# Reading a nanobody interface on an MpsC domain

A glutamate stands out at this site, a negative charge on a helical surface it shares with leucine, methionine and phenylalanine side chains. The target is a Na+-translocating membrane potential-generating system MpsC domain-containing protein from Chloroflexota, possibly a single domain of it. Every structure and binding outcome here comes from computation, not experiment.

Target: MTKKTRSEMEDEFSKAMIRFEKDYFGRGSVEARTYILHDMILVRLRGILTPAEQTLAESREGMLMVKDTRRQLFETARPHLVEMVRQITGARMISLHSDMSTSSGERIVVLIVDTNLSNPG

Starting nanobody: QVQLVESGGGLVQAGGSLRLSCAASGSISNILRMGWYRQAPGKQRELVAVISSRGKTYYADSVEGRSTISSDNAKNTVYLQLSSLKPEDTAVYYCNAFVGYTSGGIPGGDYWGQGTQVTVSS

A model of the two together, with the target as the first chain:
Amino acid sequence: MTKKTRSEMEDEFSKAMIRFEKDYFGRGSVEARTYILHDMILVRLRGILTPAEQTLAESREGMLMVKDTRRQLFETARPHLVEMVRQITGARMISLHSDMSTSSGERIVVLIVDTNLSNPG
Amino acid sequence: QVQLVESGGGLVQAGGSLRLSCAASGSISNILRMGWYRQAPGKQRELVAVISSRGKTYYADSVEGRSTISSDNAKNTVYLQLSSLKPEDTAVYYCNAFVGYTSGGIPGGDYWGQGTQVTVSS
Repeated sequence: MTKKTRSEMEDEFSKAMIRFEKDYFGRGSVEARTYILHDMILVRLRGILTPAEQTLAESREGMLMVKDTRRQLFETARPHLVEMVRQITGARMISLHSDMSTSSGERIVVLIVDTNLSNPG
Repeated sequence: QVQLVESGGGLVQAGGSLRLSCAASGSISNILRMGWYRQAPGKQRELVAVISSRGKTYYADSVEGRSTISSDNAKNTVYLQLSSLKPEDTAVYYCNAFVGYTSGGIPGGDYWGQGTQVTVSS
């Protein structure tokens, strides 16, 4: 049985999330960093807003609209994330939590899995 | 592919009204937000109005109170009604759609129309 290290899983997940953002939102300069903490996979994404969204997000109501439409799309992408977790870690995703900051152009994603990935045994 | 075609532009006297239309076609099942931006000569493109797939609207301060954005989901068309037009409203008006990923492999992100000229004379 081939076992990935935590660091390898983190690197693979970061690369997969960059592809995910490019595929779903068309952003070519997304940066991602992943931290695996026991049964949690935390991903910090930067550079996620499009130029049209940056303008729209300058007001509170526009910001809420950007966040709402991104949340809608993120939920439709949920099956892709479930498979990503399975392929990279072998674990099953239990829950997904996400929010974004329009002022910094960041998204935080937390994926809870059914296994302690820091000590899988 | 998502294609956006604007219509309804033209020359209008100050104080008048126009209705701009934007028809979407192609892989349109995953459009999450549509809106209108405009660009006057020598100026940056600026927001005018946006409508989400859930019907929520947002208007830039410069047109709030004299514009209405609406959609006809049966025709996949978004409208911008402008009234009390001023010479400052003279610009090329661009339709924008924010599209999510589809199973057909079309990239997500912003799609733009070619623009329609609105000219407001004094």

Residues are numbered sequentially along each chain, not by an antibody scheme. The glutamate is the target's Glu53, which starts out in a salt bridge with the nanobody's Arg33 in CDR1. The nanobody's CDR2 lies against target Leu56 and Met65, its CDR3 reaches the stretch from Asp23 to Gly26, and its framework meets Ala52 and Leu56.

All mutations are in the nanobody. Each design is made from the best design so far and compared with it.

## 1. R33Q and K56R

With R33Q in CDR1 and K56R in CDR2, predicted binding is much weaker. Besides pairing with Glu53, Arg33 hydrogen-bonds to the target's Thr69 and lies against Leu56, Met65 and Thr69; the nanobody's Lys56 rests on Met65. Glutamine cannot form a salt bridge, a plausible cause, but the mutations come together and the new complex cannot be modelled reliably.

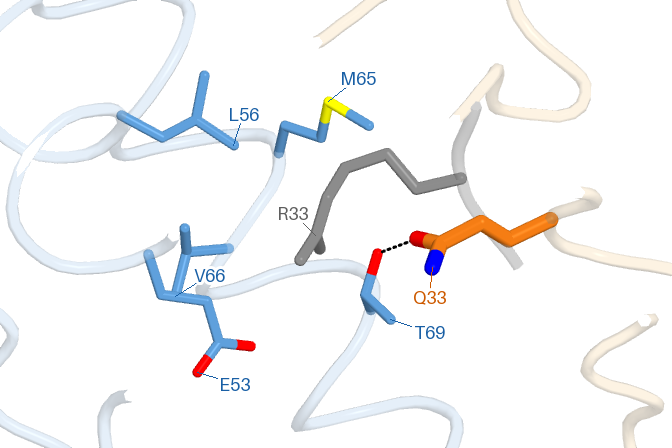
R33Q near target Glu53, Leu56, Met65 and Thr69, with the old side chain gray, the new one orange and target residues blue. These views use one predicted model apiece and draw its polar contacts as dashes; some don't hold up in repeat predictions, and the text doesn't count them.

## 2. R33A and G108R

Combining R33A with G108R in CDR3 brings a large predicted loss. Alanine lacks arginine's reach and charge. Gly108 forms backbone hydrogen bonds with target Asp23 and Gly26, a close approach that a long side chain might disturb. Either mutation could be responsible, and no dependable binding geometry emerges.

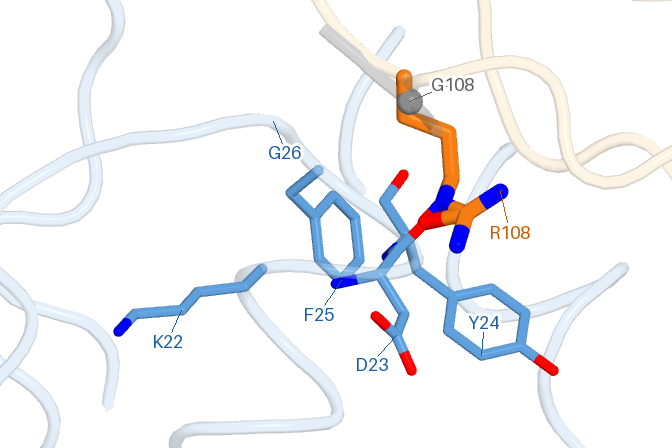
G108R beside the target stretch from Lys22 to Gly26.

## 3. S52K and Y58A

The CDR2 pair S52K and Y58A leaves predicted binding about the same. Lys52 keeps serine's contact with target Met65 and forms a salt bridge with Asp68, while the nanobody's Arg54 loses its own bridge to that aspartate. Ala58 only grazes Glu61 and Met65, whereas tyrosine lay against Leu56, Ser59 and Glu61 and hydrogen-bonded to Ser59. The effects may cancel or may each be small. Neither mutation is kept.

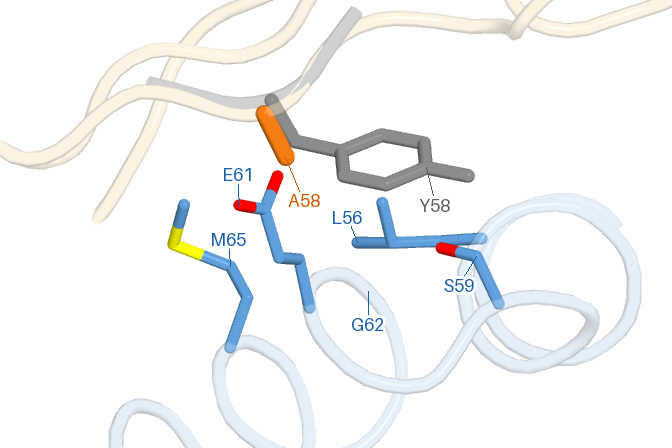
Y58A with target Leu56, Ser59, Glu61 and Met65.

## 4. R33Y and F98D

R33Y together with F98D in CDR3 is predicted to weaken binding. Tyr33 retains the nonpolar contacts but offers target Glu53 a hydrogen bond in place of a salt bridge. Asp98 hydrogen-bonds to Thr50, yet gives up phenylalanine's packing against Phe25, Glu53 and Leu73 and puts a negative charge near Glu53. That glutamate thus loses a positive partner and gains a repelling neighbor, which probably hurts. The nanobody's Tyr37, Arg54 and Gly108 also lose contacts.

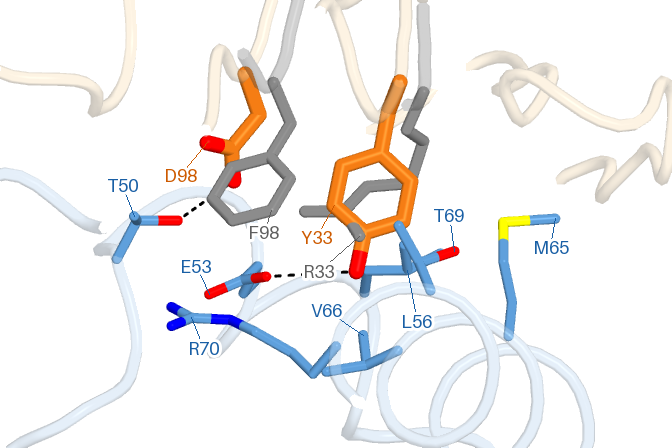
R33Y and F98D among target Thr50, Glu53, Leu56, Met65 and Thr69.

## 5. Y101L and D110Y

A design carrying Y101L and D110Y, both in CDR3, comes out behind in the prediction. Leu101 touches target Tyr24, as tyrosine did. Tyr110 still contacts Thr50 and now reaches Glu53, exchanging aspartate's hydrogen bond to the former for one to the latter. These contacts do not clearly explain the loss.

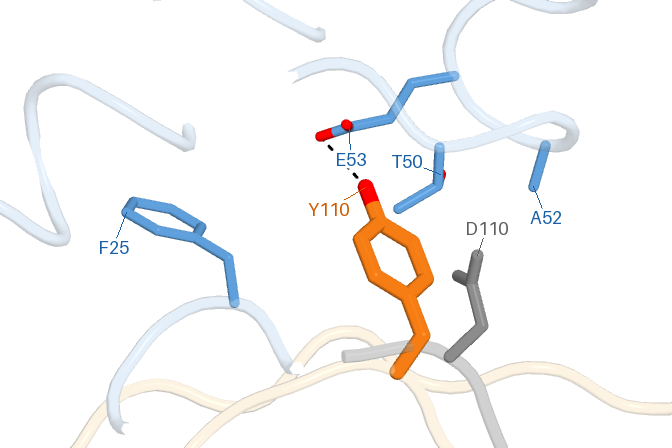
D110Y near target Phe25, Thr50, Ala52 and Glu53.

## 6. R33K

With R33K alone, predicted binding is weaker. Lysine preserves the positive charge, yet its placement on the target is uncertain. Charge alone therefore seems insufficient. Arginine's longer side chain ends in a flat guanidinium group with several hydrogen-bond donors, which may be what lets it engage target Glu53 and Thr69 together.

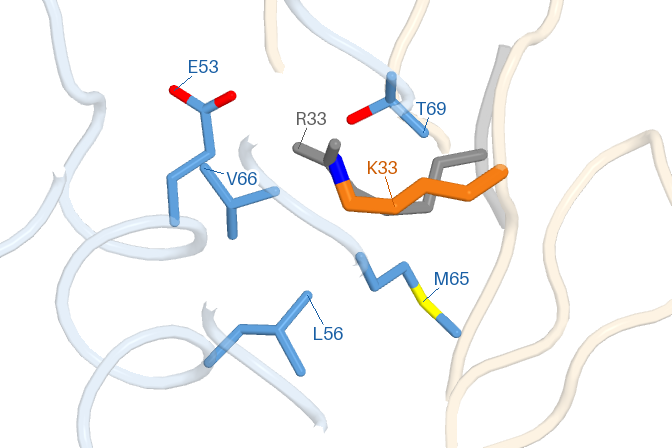
R33K with target Glu53, Leu56, Met65 and Thr69.

## 7. R33P and G109W

Pairing R33P with G109W in CDR3 is predicted to weaken binding sharply. Proline cannot reproduce Arg33's polar contacts and restricts the backbone. Tryptophan adds great bulk where Gly109 only brushes target Tyr24, Phe25 and Gly26. Both are plausible causes, and the modelled complex is too uncertain to show new contacts.

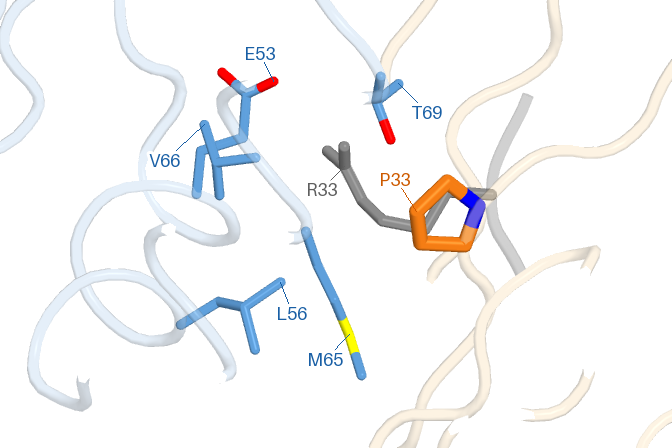
R33P near target Glu53, Leu56, Met65 and Thr69.

## 8. V50R and G109N

V50R in CDR2 and G109N put the design far behind in the prediction. Val50 sits against target Leu56 and Met65, a nonpolar patch likely to suit a long, charged arginine poorly. Asparagine also adds a side chain at position 109. The model settles on no trustworthy arrangement, and the two effects cannot be separated.

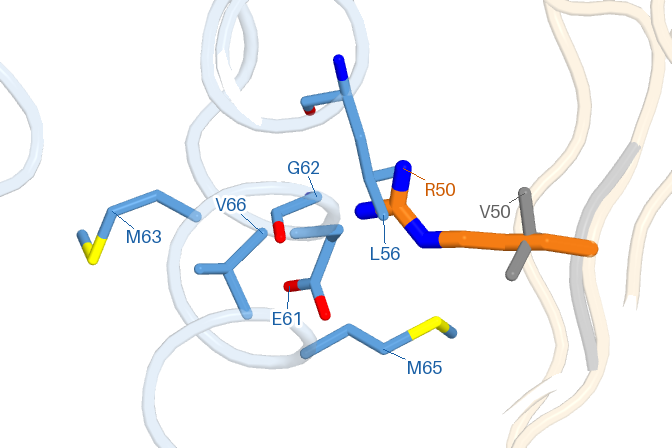
V50R laid onto the earlier design's pose, beside target Leu56, Glu61, Gly62 and Met65.

## 9. R54S

R54S in CDR2 makes little difference to predicted binding. Arg54 forms a salt bridge with target Asp68 and leans on Gln72, whereas serine makes no lasting contact. The bridge apparently contributes little, perhaps because water competes well for these charges. The starting nanobody remains the best design so far.

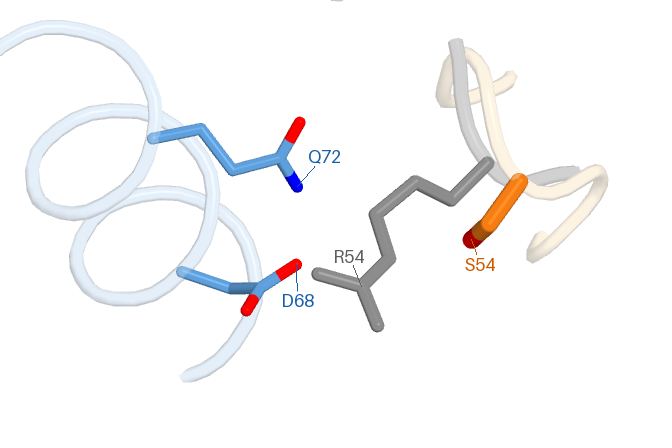
R54S with target Asp68 and Gln72.

## 10. Y58I

Y58I is predicted to strengthen binding. Isoleucine gives up tyrosine's hydrogen bond to target Ser59, keeps Leu56 and Glu61, and adds packing against Gly62 and Met65. The nanobody's Arg33 also settles more closely against Glu53. A branched nonpolar side chain seems to fit this patch better than an aromatic ring, while reaching surface that the earlier alanine scarcely could. Y58I is carried forward.

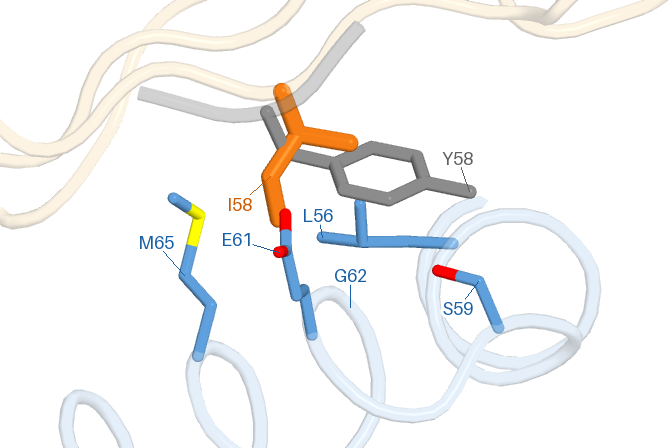
Y58I among target Leu56, Ser59, Glu61, Gly62 and Met65.

## 11. N30T and S53Q

After N30T in CDR1 and S53Q in CDR2, predicted binding is essentially unchanged. Asn30 only skims target Leu73 and Thr76, and threonine makes no steady contact. Gln53, like serine, just brushes Gln72. Both positions appear peripheral in this design, and neither mutation is retained.

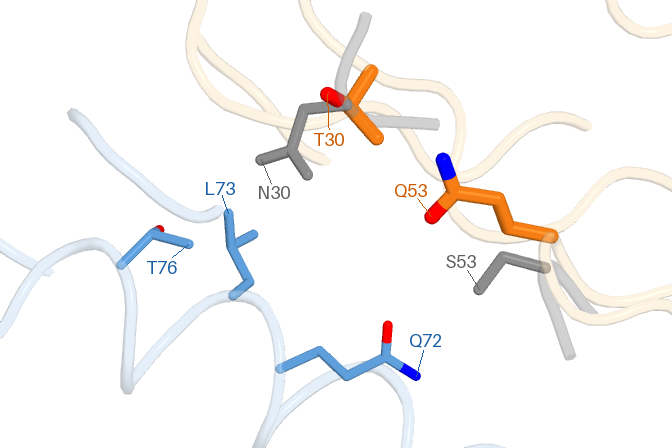
S53Q and N30T near target Gln72, Leu73 and Thr76.

## 12. L32A

Trimming a CDR1 side chain with L32A yields a predicted gain. Leucine contacts target Thr69, Gln72 and Leu73; alanine keeps Thr69 and Leu73 but releases Gln72. The nanobody's Ser53 now hydrogen-bonds to Gln72, although its Lys56 slips off Met65. The smaller side chain may make room for that hydrogen bond. L32A joins Y58I in the best design so far.

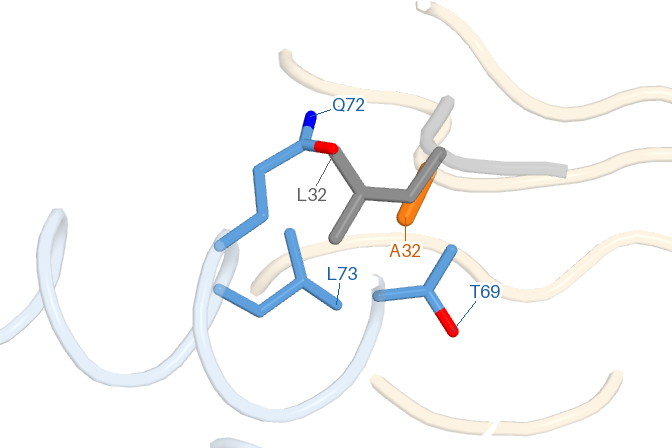
L32A with target Thr69, Gln72 and Leu73.

## 13. R33Y

On its own, R33Y comes out behind in the prediction. Tyrosine lies against target Leu56, Met65 and Thr69 but loses arginine's salt bridge to Glu53 and hydrogen bond to Thr69. The nanobody's Phe98 gains contact with Thr69, while Ala32 loses its packing and Ser53 its bond to Gln72. Nonpolar contact apparently cannot replace arginine's polar interactions.

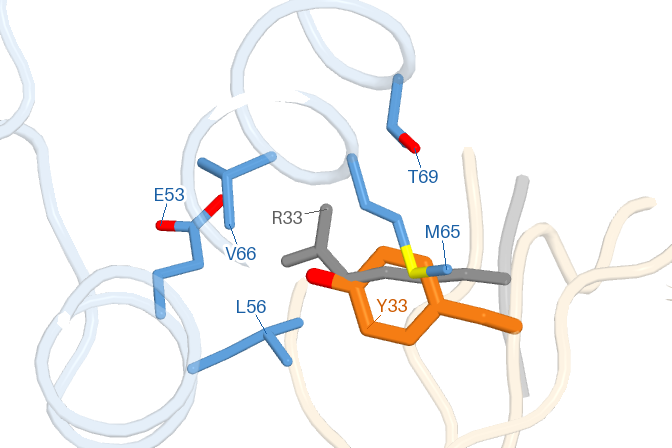
R33Y beside target Glu53, Leu56, Met65 and Thr69.

## 14. T57S

Predicted binding holds level with T57S in CDR2. Threonine and serine both make only glancing contact with target Met65, so the missing methyl group probably buries little surface. Thr57 stays.

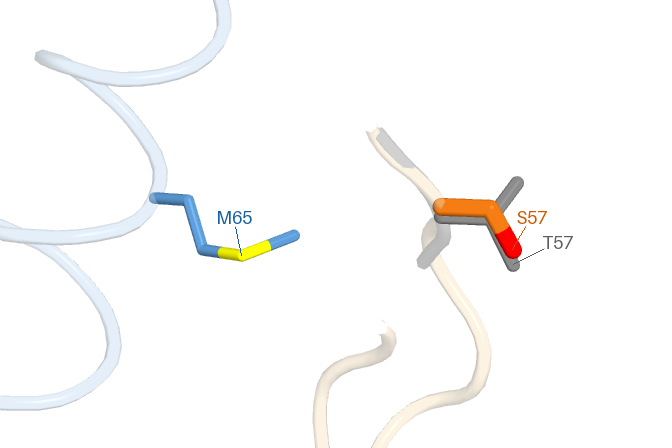
T57S next to target Met65.

## 15. R54K and Y101R

With R54K and Y101R together, predicted binding is stronger. Lys54 drops arginine's salt bridge to target Asp68 and finds no stable partner. Arg101 lies against Asp23 and Tyr24, as Tyr101 does in the parent design, and the nanobody's Phe98 gains contact with Thr69. A positive charge near Asp23 could help, but no salt bridge appears there, and neither mutation can be credited alone. Both are carried forward.

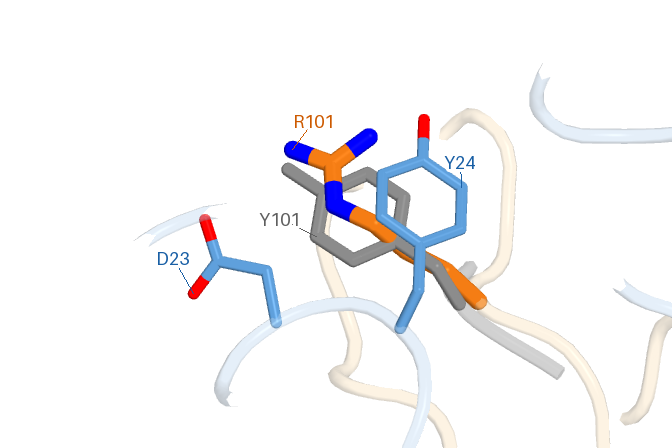
Y101R with target Asp23 and Tyr24.

## 16. G109L

The single mutation G109L causes a large predicted loss. Glycine lightly touches target Tyr24, Phe25 and Gly26, while leucine only grazes Tyr24. The nanobody's Gly108 loses its backbone hydrogen bond to target Asp23, and Arg101 loses contact with the same residue. Glycine's small size or backbone freedom probably lets CDR3 lie close, which also fits the earlier designs with tryptophan and asparagine here.

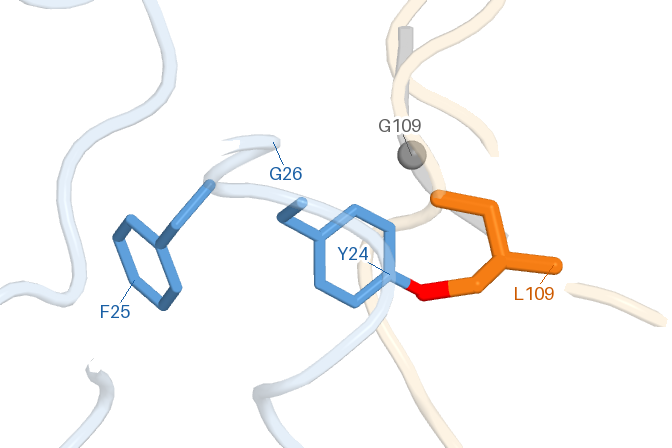
G109L beside target Tyr24, Phe25 and Gly26.

## 17. N30S

N30S produces neither a predicted gain nor a predicted loss of note. Asparagine skims target Leu73 and Thr76, and serine only Leu73. As with threonine earlier, the position seems too marginal for a small polar replacement to matter. Asn30 stays.

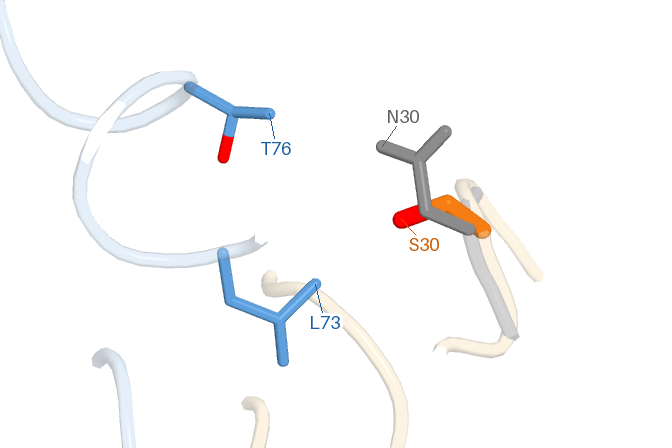
N30S near target Leu73 and Thr76.

## What this target wants from a binder

The best design overall is design 15, which carries L32A, R54K, Y58I and Y101R. Its predicted binding is much stronger than that of the starting nanobody, and its interface is modelled with confidence.

Final nanobody: QVQLVESGGGLVQAGGSLRLSCAASGSISNIARMGWYRQAPGKQRELVAVISSKGKTIYADSVEGRSTISSDNAKNTVYLQLSSLKPEDTAVYYCNAFVGRTSGGIPGGDYWGQGTQVTVSS

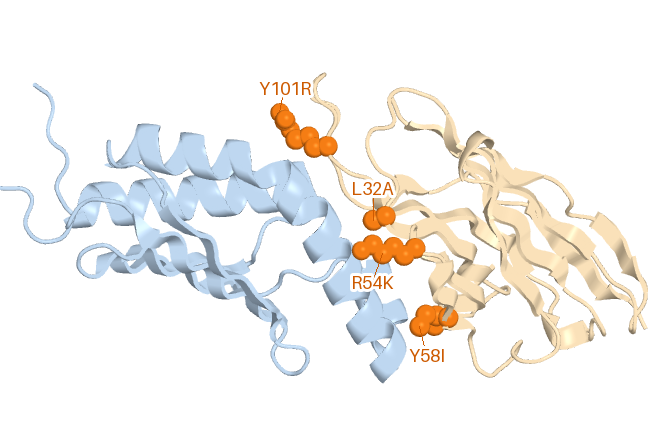
The whole final complex, with the target pale blue, the nanobody pale orange and the side chains that differ from the start as orange spheres.

Above all, the predictions favor arginine at nanobody position 33, paired with target Glu53 and hydrogen-bonded to Thr69. Every design that replaces it falls behind, even with lysine.

Around it, they favor well-fitted nonpolar side chains: Ile58 and Val50 against target Leu56 and Met65, a small Ala32 against Thr69 and Leu73, and Phe98 against Phe25, Thr69, Arg70 and Leu73. Designs placing a charge at nanobody position 50 or 98 fare worse, though each has a second mutation. Framework residues Tyr37, Leu47 and Trp112 cover target Ala52 and Leu56 but are never varied.

In CDR3, the predictions favor keeping Gly109 and the backbone hydrogen bond from Gly108 to target Asp23, and they argue against adding bulk there. Asp110, bonded to target Thr50, and Arg101, supported only alongside Lys54, rest on less direct evidence. Nanobody positions 30 and 57 tolerate the small changes tried, and a salt bridge to target Asp68 appears dispensable.